Q: The target is 2-amino-4-hydroxy-6-hydroxymethyldihydropteridine pyrophosphokinase from Myxococcota.

Target sequence: MRVVIGLGTNLGDRLATMREAVRRIATFADVVSRSHVYETAPIGPDQPDYLNAAVLVEWRGTALDLLDELRRIEADLGRDREKEMRWGPRTMDLDMLWIDGLVVDEPRLSVPHPRMHERAFALAPLLDVAPEATNPRTNEHYTLPDGQTVTRSNRSL

Starting nanobody, numbered sequentially along the chain: QVQLQESGGGLEQPGGSLRLSCATSGVDFEIHNMGWYRQAPGKQRELVATFNSQGTPYYADFVEGRFTISRDNAKNTVYLQMNGLRPEDTAVYYCHASIIDLRTNQLASYWGQGTQVTVSS

Co-folded model of the target and the binder:
């Protein structure tokens, strides 16, 4: 199945962390395409800009099995969780943003997130790798929300 | 200020052809992706064709090879060549683009005002 995996982080060397996550995803899924990297302003003071990107993968398992693989990567890259108590939350987020033609509503997994169509930081990288993407909940094509902007980085995955 | 302007709509017979144009005007911008959507009366707006940021074209299934999206980067213009027109292609056709402001690297969404295509039954 074709799955778009969103990557988000403000953890450490942000770009290096994203690239390592993609490398680990490539060990169990076929990485078909990579988005541009985007920056969003932090919500709170004293935090670095958040980086967002996405990859399109071909996956030959279930959505829940893929979730387990992604959570393993998050745990490994967030291994400094024990150091988290020193400073605010450290995040490396791997999210299933979209599955081509499929809605998943499980206690552990809701794909696509019901409000994803309102979030430019998720949609910009999604549309880089799947510009034809249709929301399987509504059958509407995704576009960037009017009145929102994201900053495209010159850096690549 | 970036603006999109569609043209080329009109009335056509079944099996006929039309060529839509969408011109982008402004300064210090880069087109990130660009495409065509349509909306028939009482229906949701739907994708017809789009280019991704790398210039790869994508088409909705209902196009069935009848339409071709192309662009002229020197003119900042995207075209939709519509062949084999059918009555169900009757709709307002909208140009859409995601555009980077080169001064700020900010990406934003832009829509044209639309052009009517009518295919007689």
């Amino acid at each position: 199945m074709r799955v778009v995996i969103g990557l988000g982080t403000n953890l450490g060397d942000r770009l290096a962390t994203m690239r390592e996550a993609v490398r680990r995803i490539a060990t169990f899924a076929d990485v078909v395409s990579r988005s541009h990297v985007y920056e969003t302003a932090p919500i709170g003071p004293d935090q670095p800009d958040y980086l967002n990107a996405a990859v399109l993968v071909e996956w030959r398992g279930t959505a829940l099995d893929l979730l387990d693989e992604l959570r393993r990567i998050e745990a490994d890259l967030g291994r400094d969780r024990e150091k988290e108590m020193r400073w605010g939350p450290r995040t490396m987020d791997l999210d299933m943003l979209w599955i081509d033609g499929l809605v998943v509503d499980e206690p552990r997994l809701s794909v696509p997130h019901p409000r994803m169509h309102e979030r430019a930081f998720a949609l910009a990288p999604l549309l880089d790798v799947a510009p034809e993407a249709t929301n399987p909940r509504t059958n509407e094509h995704y576009t960037l929300p009017d009145g929102q902007t994201v900053t495209r980085s010159n850096r690549s995955l | 200020q970036v603006q999109l302007q569609e043209s080329g709509g009109g009335l056509e017979q079944p099996g006929g052809s039309l060529r839509l144009s969408c011109a982008t005007s402004g300064v210090d911008f880069e087109i990130h992706n660009m495409g065509w959507y349509r909306q028939a009366p009482g229906k949701q707006r739907e994708l017809v064709a789009t280019f991704n940021s790398q210039g790869t074209p994508y088409y909705a299934d209902f196009v069935e090879g009848r339409f071709t999206i192309s662009r002229d980067n020197a003119k900042n213009t995207v075209y939709l060549q519509m062949n084999g027109l059918r009555p169900e292609d009757t709709a307002v056709y909208y140009c859409h683009a995601s555009i980077i402001d080169l001064r700020t690297n900010q990406l934003a969404s832009y829509w044209g005002q639309g052009t009517q295509v009518t295919v007689s039954s």

A: Every structure and binding outcome discussed here is a computed prediction rather than a measurement.

Q: What verdict would you give E30R+Q106L for binding the target?

A: Unfavourable; predicted binding drops sharply. Binder Glu30, in CDR1, forms a salt bridge with target Arg152, while Gln106 in CDR3 rests against target Thr149. The variant cannot be placed reliably, so its contacts are unknown. Arginine facing arginine plausibly turns attraction into repulsion, though neither swap is tested alone.

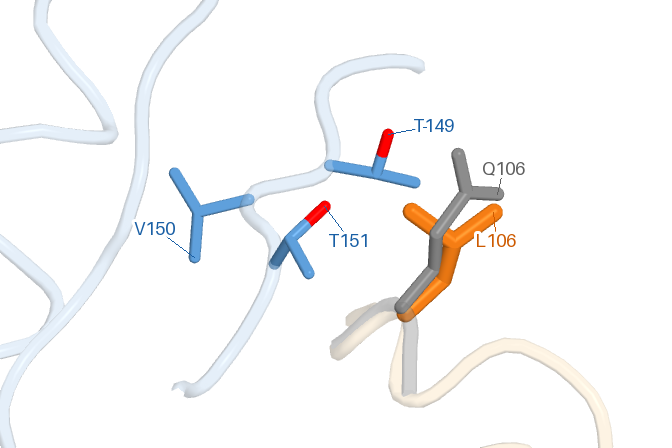
Q106L beside target Thr149, Val150 and Thr151, with the old side chain gray, the new one orange and target residues blue. These views use one predicted model apiece and draw its polar contacts as dashes; only those that persist from model to model count as bonds in the text.

Q: Is L107I+S109G harmful or helpful to the complex?

A: Very harmful, by prediction. In CDR3, Leu107 nestles against target Tyr38, Leu144 and Val150, sharing a backbone hydrogen bond with the last. Binder Ser109 only grazes target Leu144 and Asp146. No dependable arrangement emerges afterwards. Isoleucine branches closer to the backbone and may fit poorly, while glycine may loosen the loop.

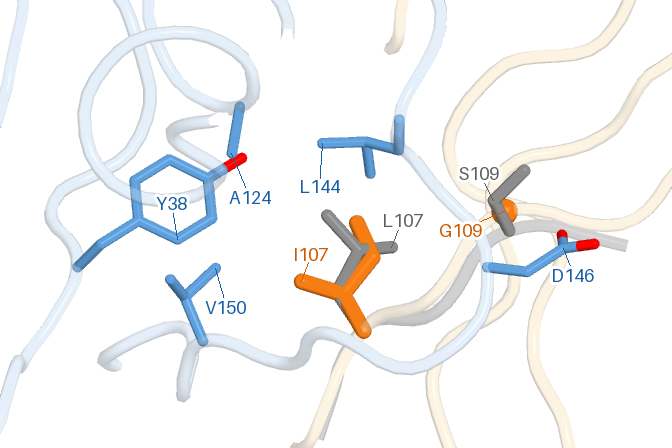
L107I+S109G with target Tyr38, Leu144, Asp146 and Val150.

Q: Should T50D+S109L bind worse than the current lead?

A: Yes, it is expected to bind far worse. Thr50 in CDR2 lies against target Pro131, whereas binder Ser109 is peripheral. The variant's placement is uncertain, but a charged aspartate beside a nonpolar proline ring could be costly, as could leucine's extra bulk.

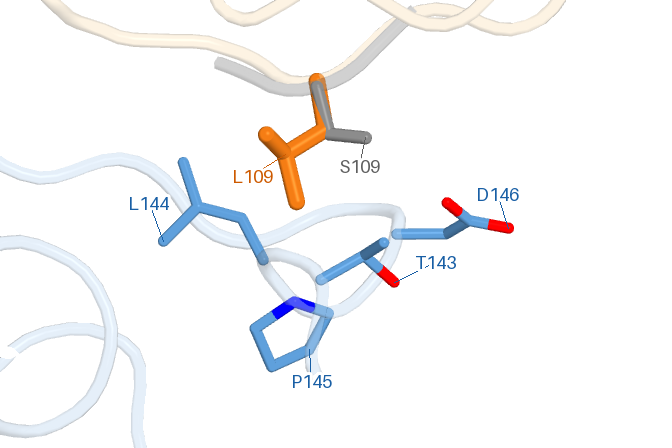
S109L, overlaid on the earlier pose, near target Leu144, Pro145 and Asp146.

Q: What's the binding outcome of I100F+A108L?

A: A large predicted reduction. In CDR3, Ile100 leans on target Arg152, and Ala108 brushes target Leu144, Gln148 and Thr149. Both replacements are bigger, so crowding is possible, but there is no trustworthy structure to confirm it.

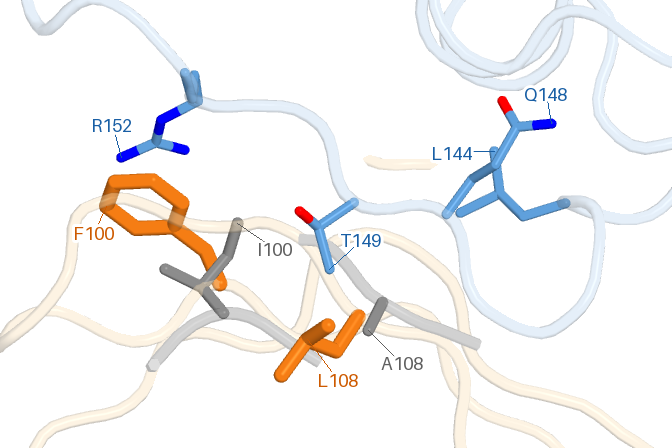
I100F+A108L with target Leu144, Gln148, Thr149 and Arg152.

Q: How would you judge Y58F+L107I?

A: Unfavourable; computed binding falls steeply, with no clear docking position. Tyr58 in CDR2 sits against target Pro131 and Glu132, and phenylalanine keeps its ring but drops the hydroxyl. L107I recurs from an earlier losing step, casting suspicion on it without isolating it.

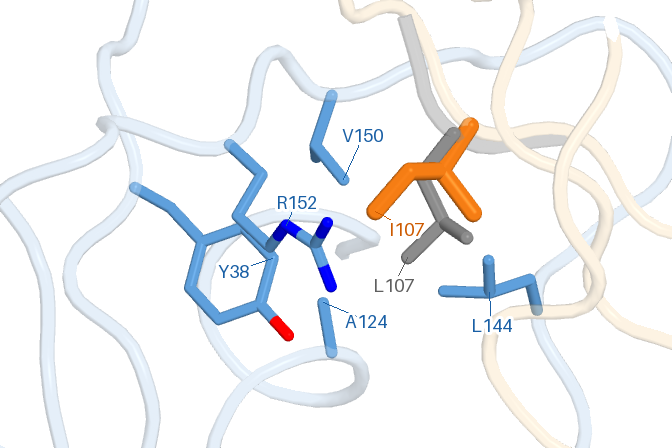
L107I among target Tyr38, Ala124, Leu144 and Val150.

Q: Does Y58N+N105E help or harm the complex?

A: It is predicted to do great harm, and the new contacts are unresolved. Y58N removes the ring lying against target Pro131 and Glu132. Asn105 in CDR3 pairs backbone to backbone with target Arg152, a bond glutamate could in principle keep. The lost ring is a plausible cause, though either swap may contribute.

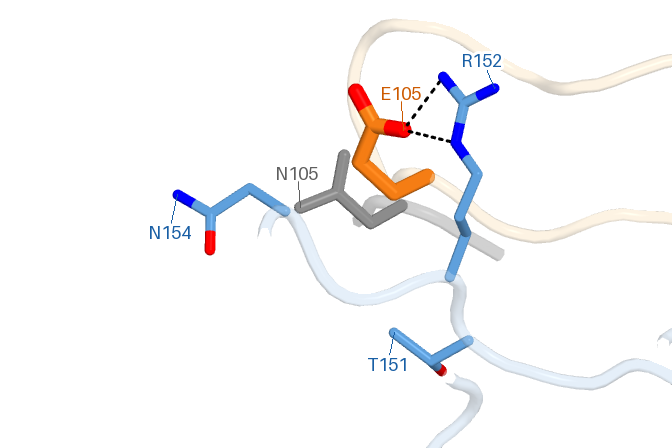
N105E near target Thr151, Arg152 and Asn154.

Q: Would you expect L107H+A108N to bind worse than the current lead?

A: Yes, far worse in the prediction, which settles on no convincing arrangement. Histidine brings polarity to the largely hydrophobic patch of target Tyr38, Leu144 and Val150, which probably suits leucine better. Asparagine also enlarges binder Ala108, previously only in light contact.

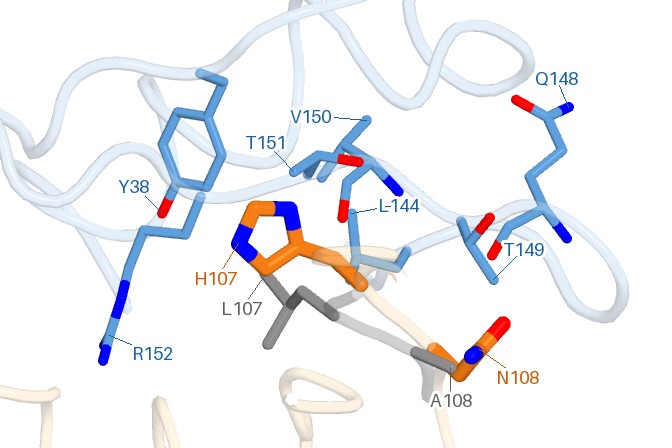
L107H+A108N, overlaid on the earlier pose, with target Tyr38, Leu144, Thr149 and Val150.

Q: What happens to binding with T104I+L107W?

A: A large modelled reduction. Thr104 in CDR3 only skims target Thr151, while binder Leu107 is closely packed. Tryptophan is hydrophobic but may be too big for leucine's place, an inference since the variant's position is unclear. The starting design remains the current lead.

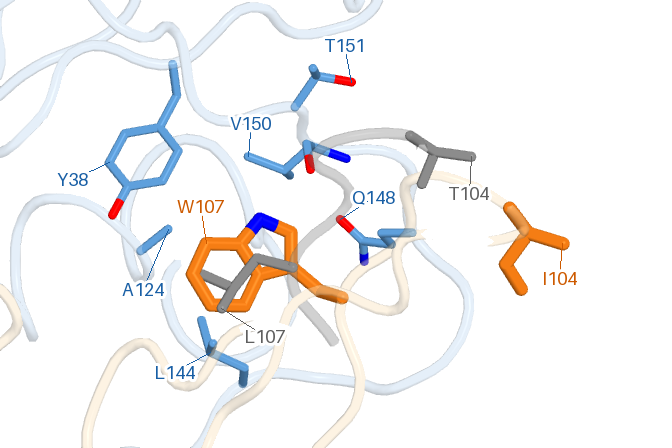
T104I+L107W with target Tyr38, Leu144, Val150 and Thr151.

Q: What is your verdict on N52S+R103E?

A: Favourable; predicted binding goes up, and both swaps carry forward. In CDR2, Ser52 touches target Pro131 as Asn52 does before it. In CDR3, neither Arg103 nor Glu103 makes lasting contact with the target. A smaller side chain or the altered charge might help, but the contacts don't explain the gain.

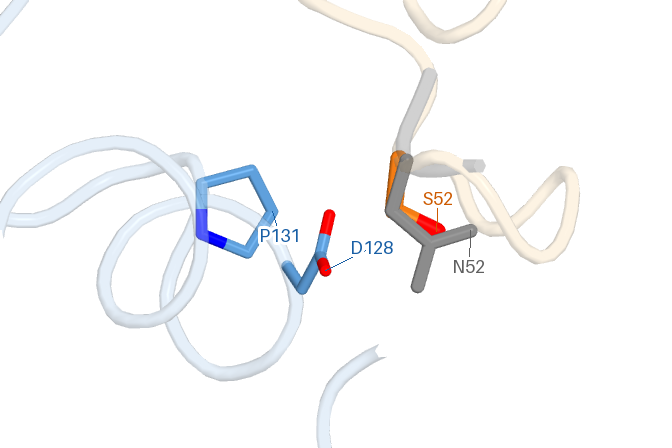
N52S beside target Asp128 and Pro131.

Q: Is S98N+Q106E harmful or helpful?

A: Helpful, as modelled, and both swaps join the current lead. In CDR3, Ser98 has no persistent target contact, but the longer Asn98 reaches target Leu144. Binder Glu106 keeps glutamine's contact with target Thr149. Elsewhere, binder Gln54 gains a hydrogen bond to the backbone of target Arg34. These additions may explain the gain, though neither swap can take sole credit.

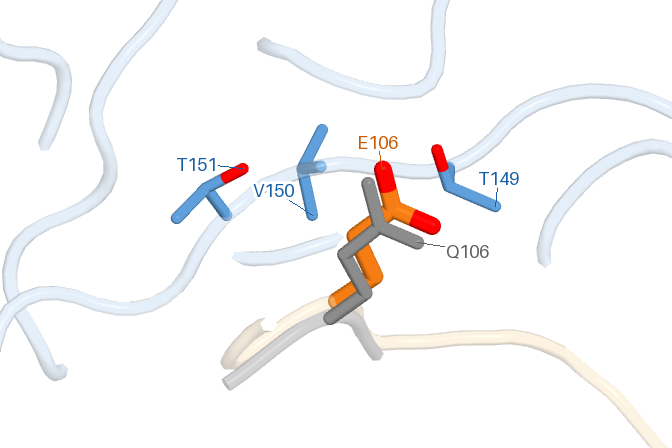
Q106E beside target Thr149, Val150 and Thr151.

Q: Should Y58W+L107G bind worse than the current lead?

A: Yes, it is predicted to bind worse. Binder Trp58 keeps tyrosine's contact with target Glu132 but not Pro131. Binder Gly107 loses leucine's packing, and its backbone bonds to target Gly147 and Gln148 instead of Val150.

The nanobody shifts: its His32 gains contacts with target Ala124 and Leu127 but loses its packing against target His36 and its hydrogen bond to target Arg152. Binder Tyr37 also leaves target Thr143. This suggests that leucine helps hold the binder in register, although the tryptophan may share the blame.

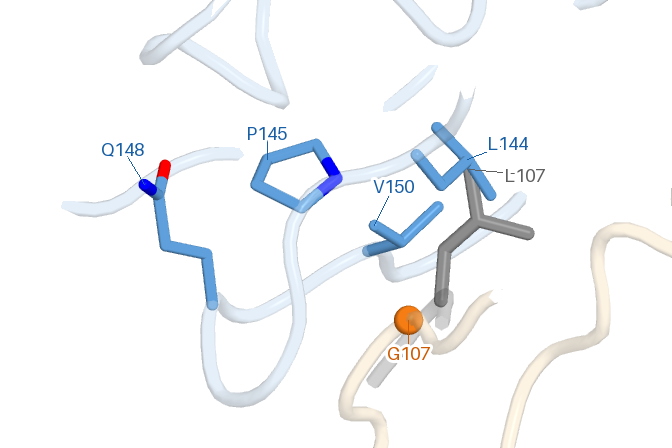
L107G, with the old binder overlaid on the new pose, near target Leu144, Gln148 and Val150.

Q: What's the binding outcome of M34A+I100V?

A: A predicted improvement, so both swaps are kept. Position 34 in CDR1 has no regular target contact as either methionine or alanine. Binder Val100 lies against target Arg152 like isoleucine, with one carbon fewer. Smaller side chains may let the loops settle better, but the contacts show no clear cause.

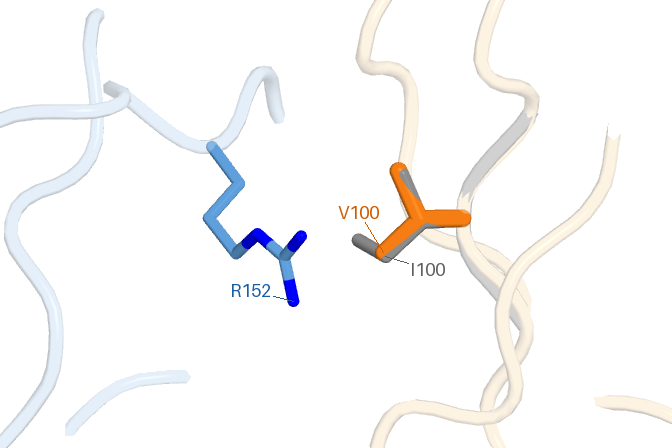
I100V beside target Arg152.

Q: What verdict does E30L+S53G get?

A: Unfavourable; expected binding goes down a long way. Binder Leu30 hardly reaches target Arg152 and cannot form glutamate's salt bridge. Ser53 in CDR2, initially hydrogen-bonded to target His36, bonds to target Asp128 in the current lead; glycine merely brushes both. Binder His32 gains packing against target Arg152, apparently too little to offset the lost polar interactions.

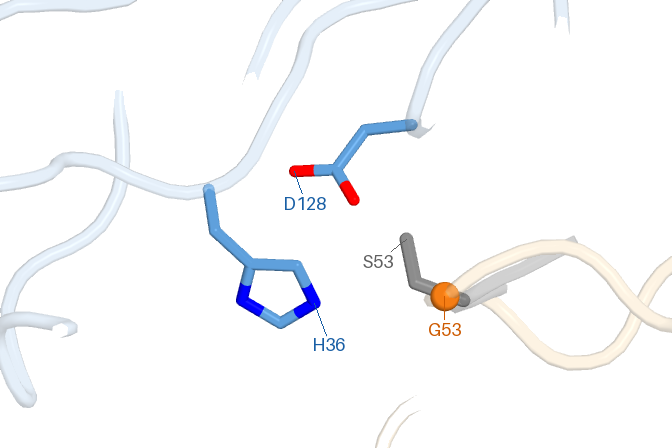
S53G near target His36 and Asp128.

Q: Does E30Y+V100Q harm or help the complex?

A: It does severe harm in the prediction, leaving no reliable placement. Binder Glu30 and Val100 both engage target Arg152. Tyrosine removes the complementary charge, and glutamine replaces a compact nonpolar contact with a longer polar side chain. Every step replacing Glu30 fares badly, which suggests that its charge matters, although each includes another swap.

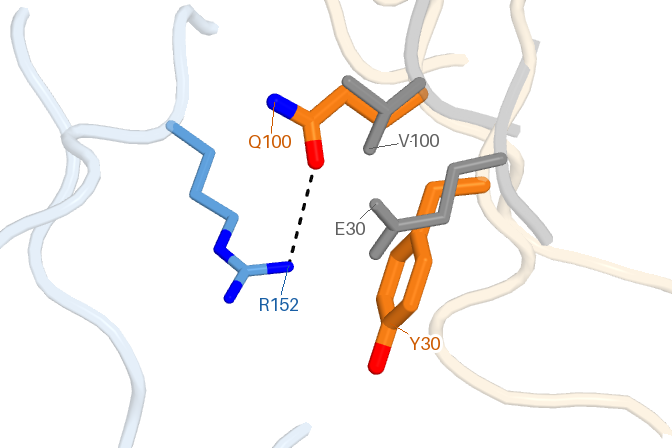
E30Y+V100Q around target Arg152.

Q: Would Y58L+E106R bind worse than the current lead?

A: No, predicted binding is about the same, and the current lead stays. Binder Leu58 keeps tyrosine's contact with target Pro131 but not Glu132, while framework Tyr37 gains one with target His141. Binder Arg106 still rests on target Thr149 despite the reversed charge. That uncharged partner may accept either sign, or the swaps may offset each other.

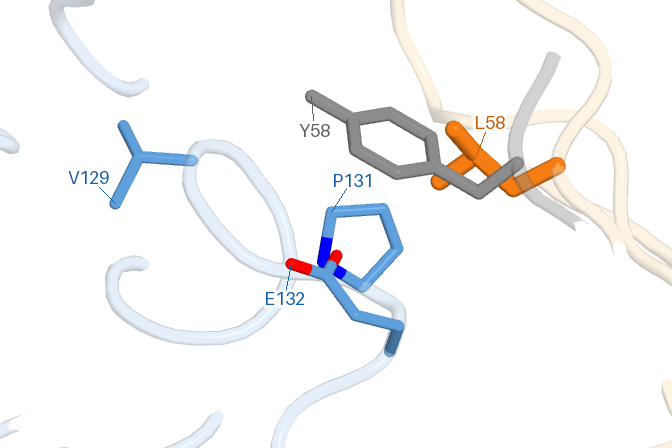
Y58L near target Val129, Pro131 and Glu132.

Q: Which design is best overall?

A: The one carrying M34A+N52S+S98N+I100V+R103E+Q106E. It is predicted to bind far better than the start, with a confidently modelled interface.

Final sequence: QVQLQESGGGLEQPGGSLRLSCATSGVDFEIHNAGWYRQAPGKQRELVATFSSQGTPYYADFVEGRFTISRDNAKNTVYLQMNGLRPEDTAVYYCHANIVDLETNELASYWGQGTQVTVSS

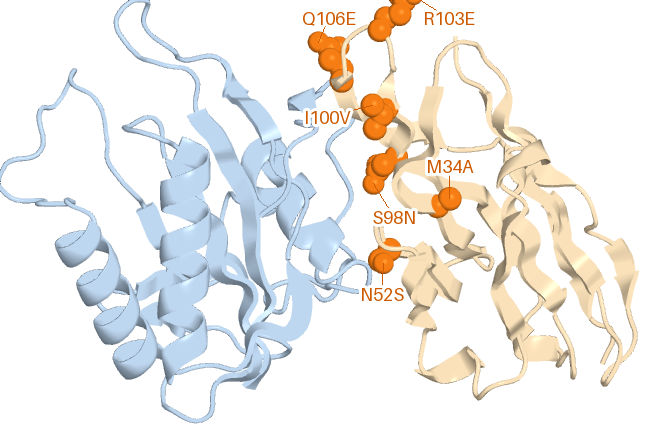
The whole final complex, with the target pale blue, the binder pale orange and side chains that differ from the start as orange spheres.

Q: What does this target want from a binder?

A: The predictions favour an acidic Glu30 and a compact, nonpolar Val100 on the binder, both meeting target Arg152. They favour binder Leu107 against target Tyr38, Leu144 and Val150, with the backbones of binder Asn105 and Leu107 bonding to target Arg152 and Val150. Binder His32, never swapped, hydrogen-bonds to target Tyr38, Asp128 and Arg152.

In CDR2, the favoured design places small, uncharged Thr50 and Ser52 and the larger Tyr58 around target Pro131, while the binder's polar Ser53 and Gln54 bond to target Asp128 and the Arg34 backbone. Binder Asn98 adds contact with target Leu144. From the framework, Tyr37 and Trp111 meet target Thr143, and Leu47 meets target Glu132 and His141. Binder position 106 appears flexible about charge.

Because the swaps come in pairs, single-position lessons remain inferences. Still, the predictions argue against removing the binder's negative charge at 30, replacing leucine at 107, putting aspartate at 50, losing the hydroxyl at 53, or making 100 bulky or polar. They favour keeping the central contacts and making modest changes around them.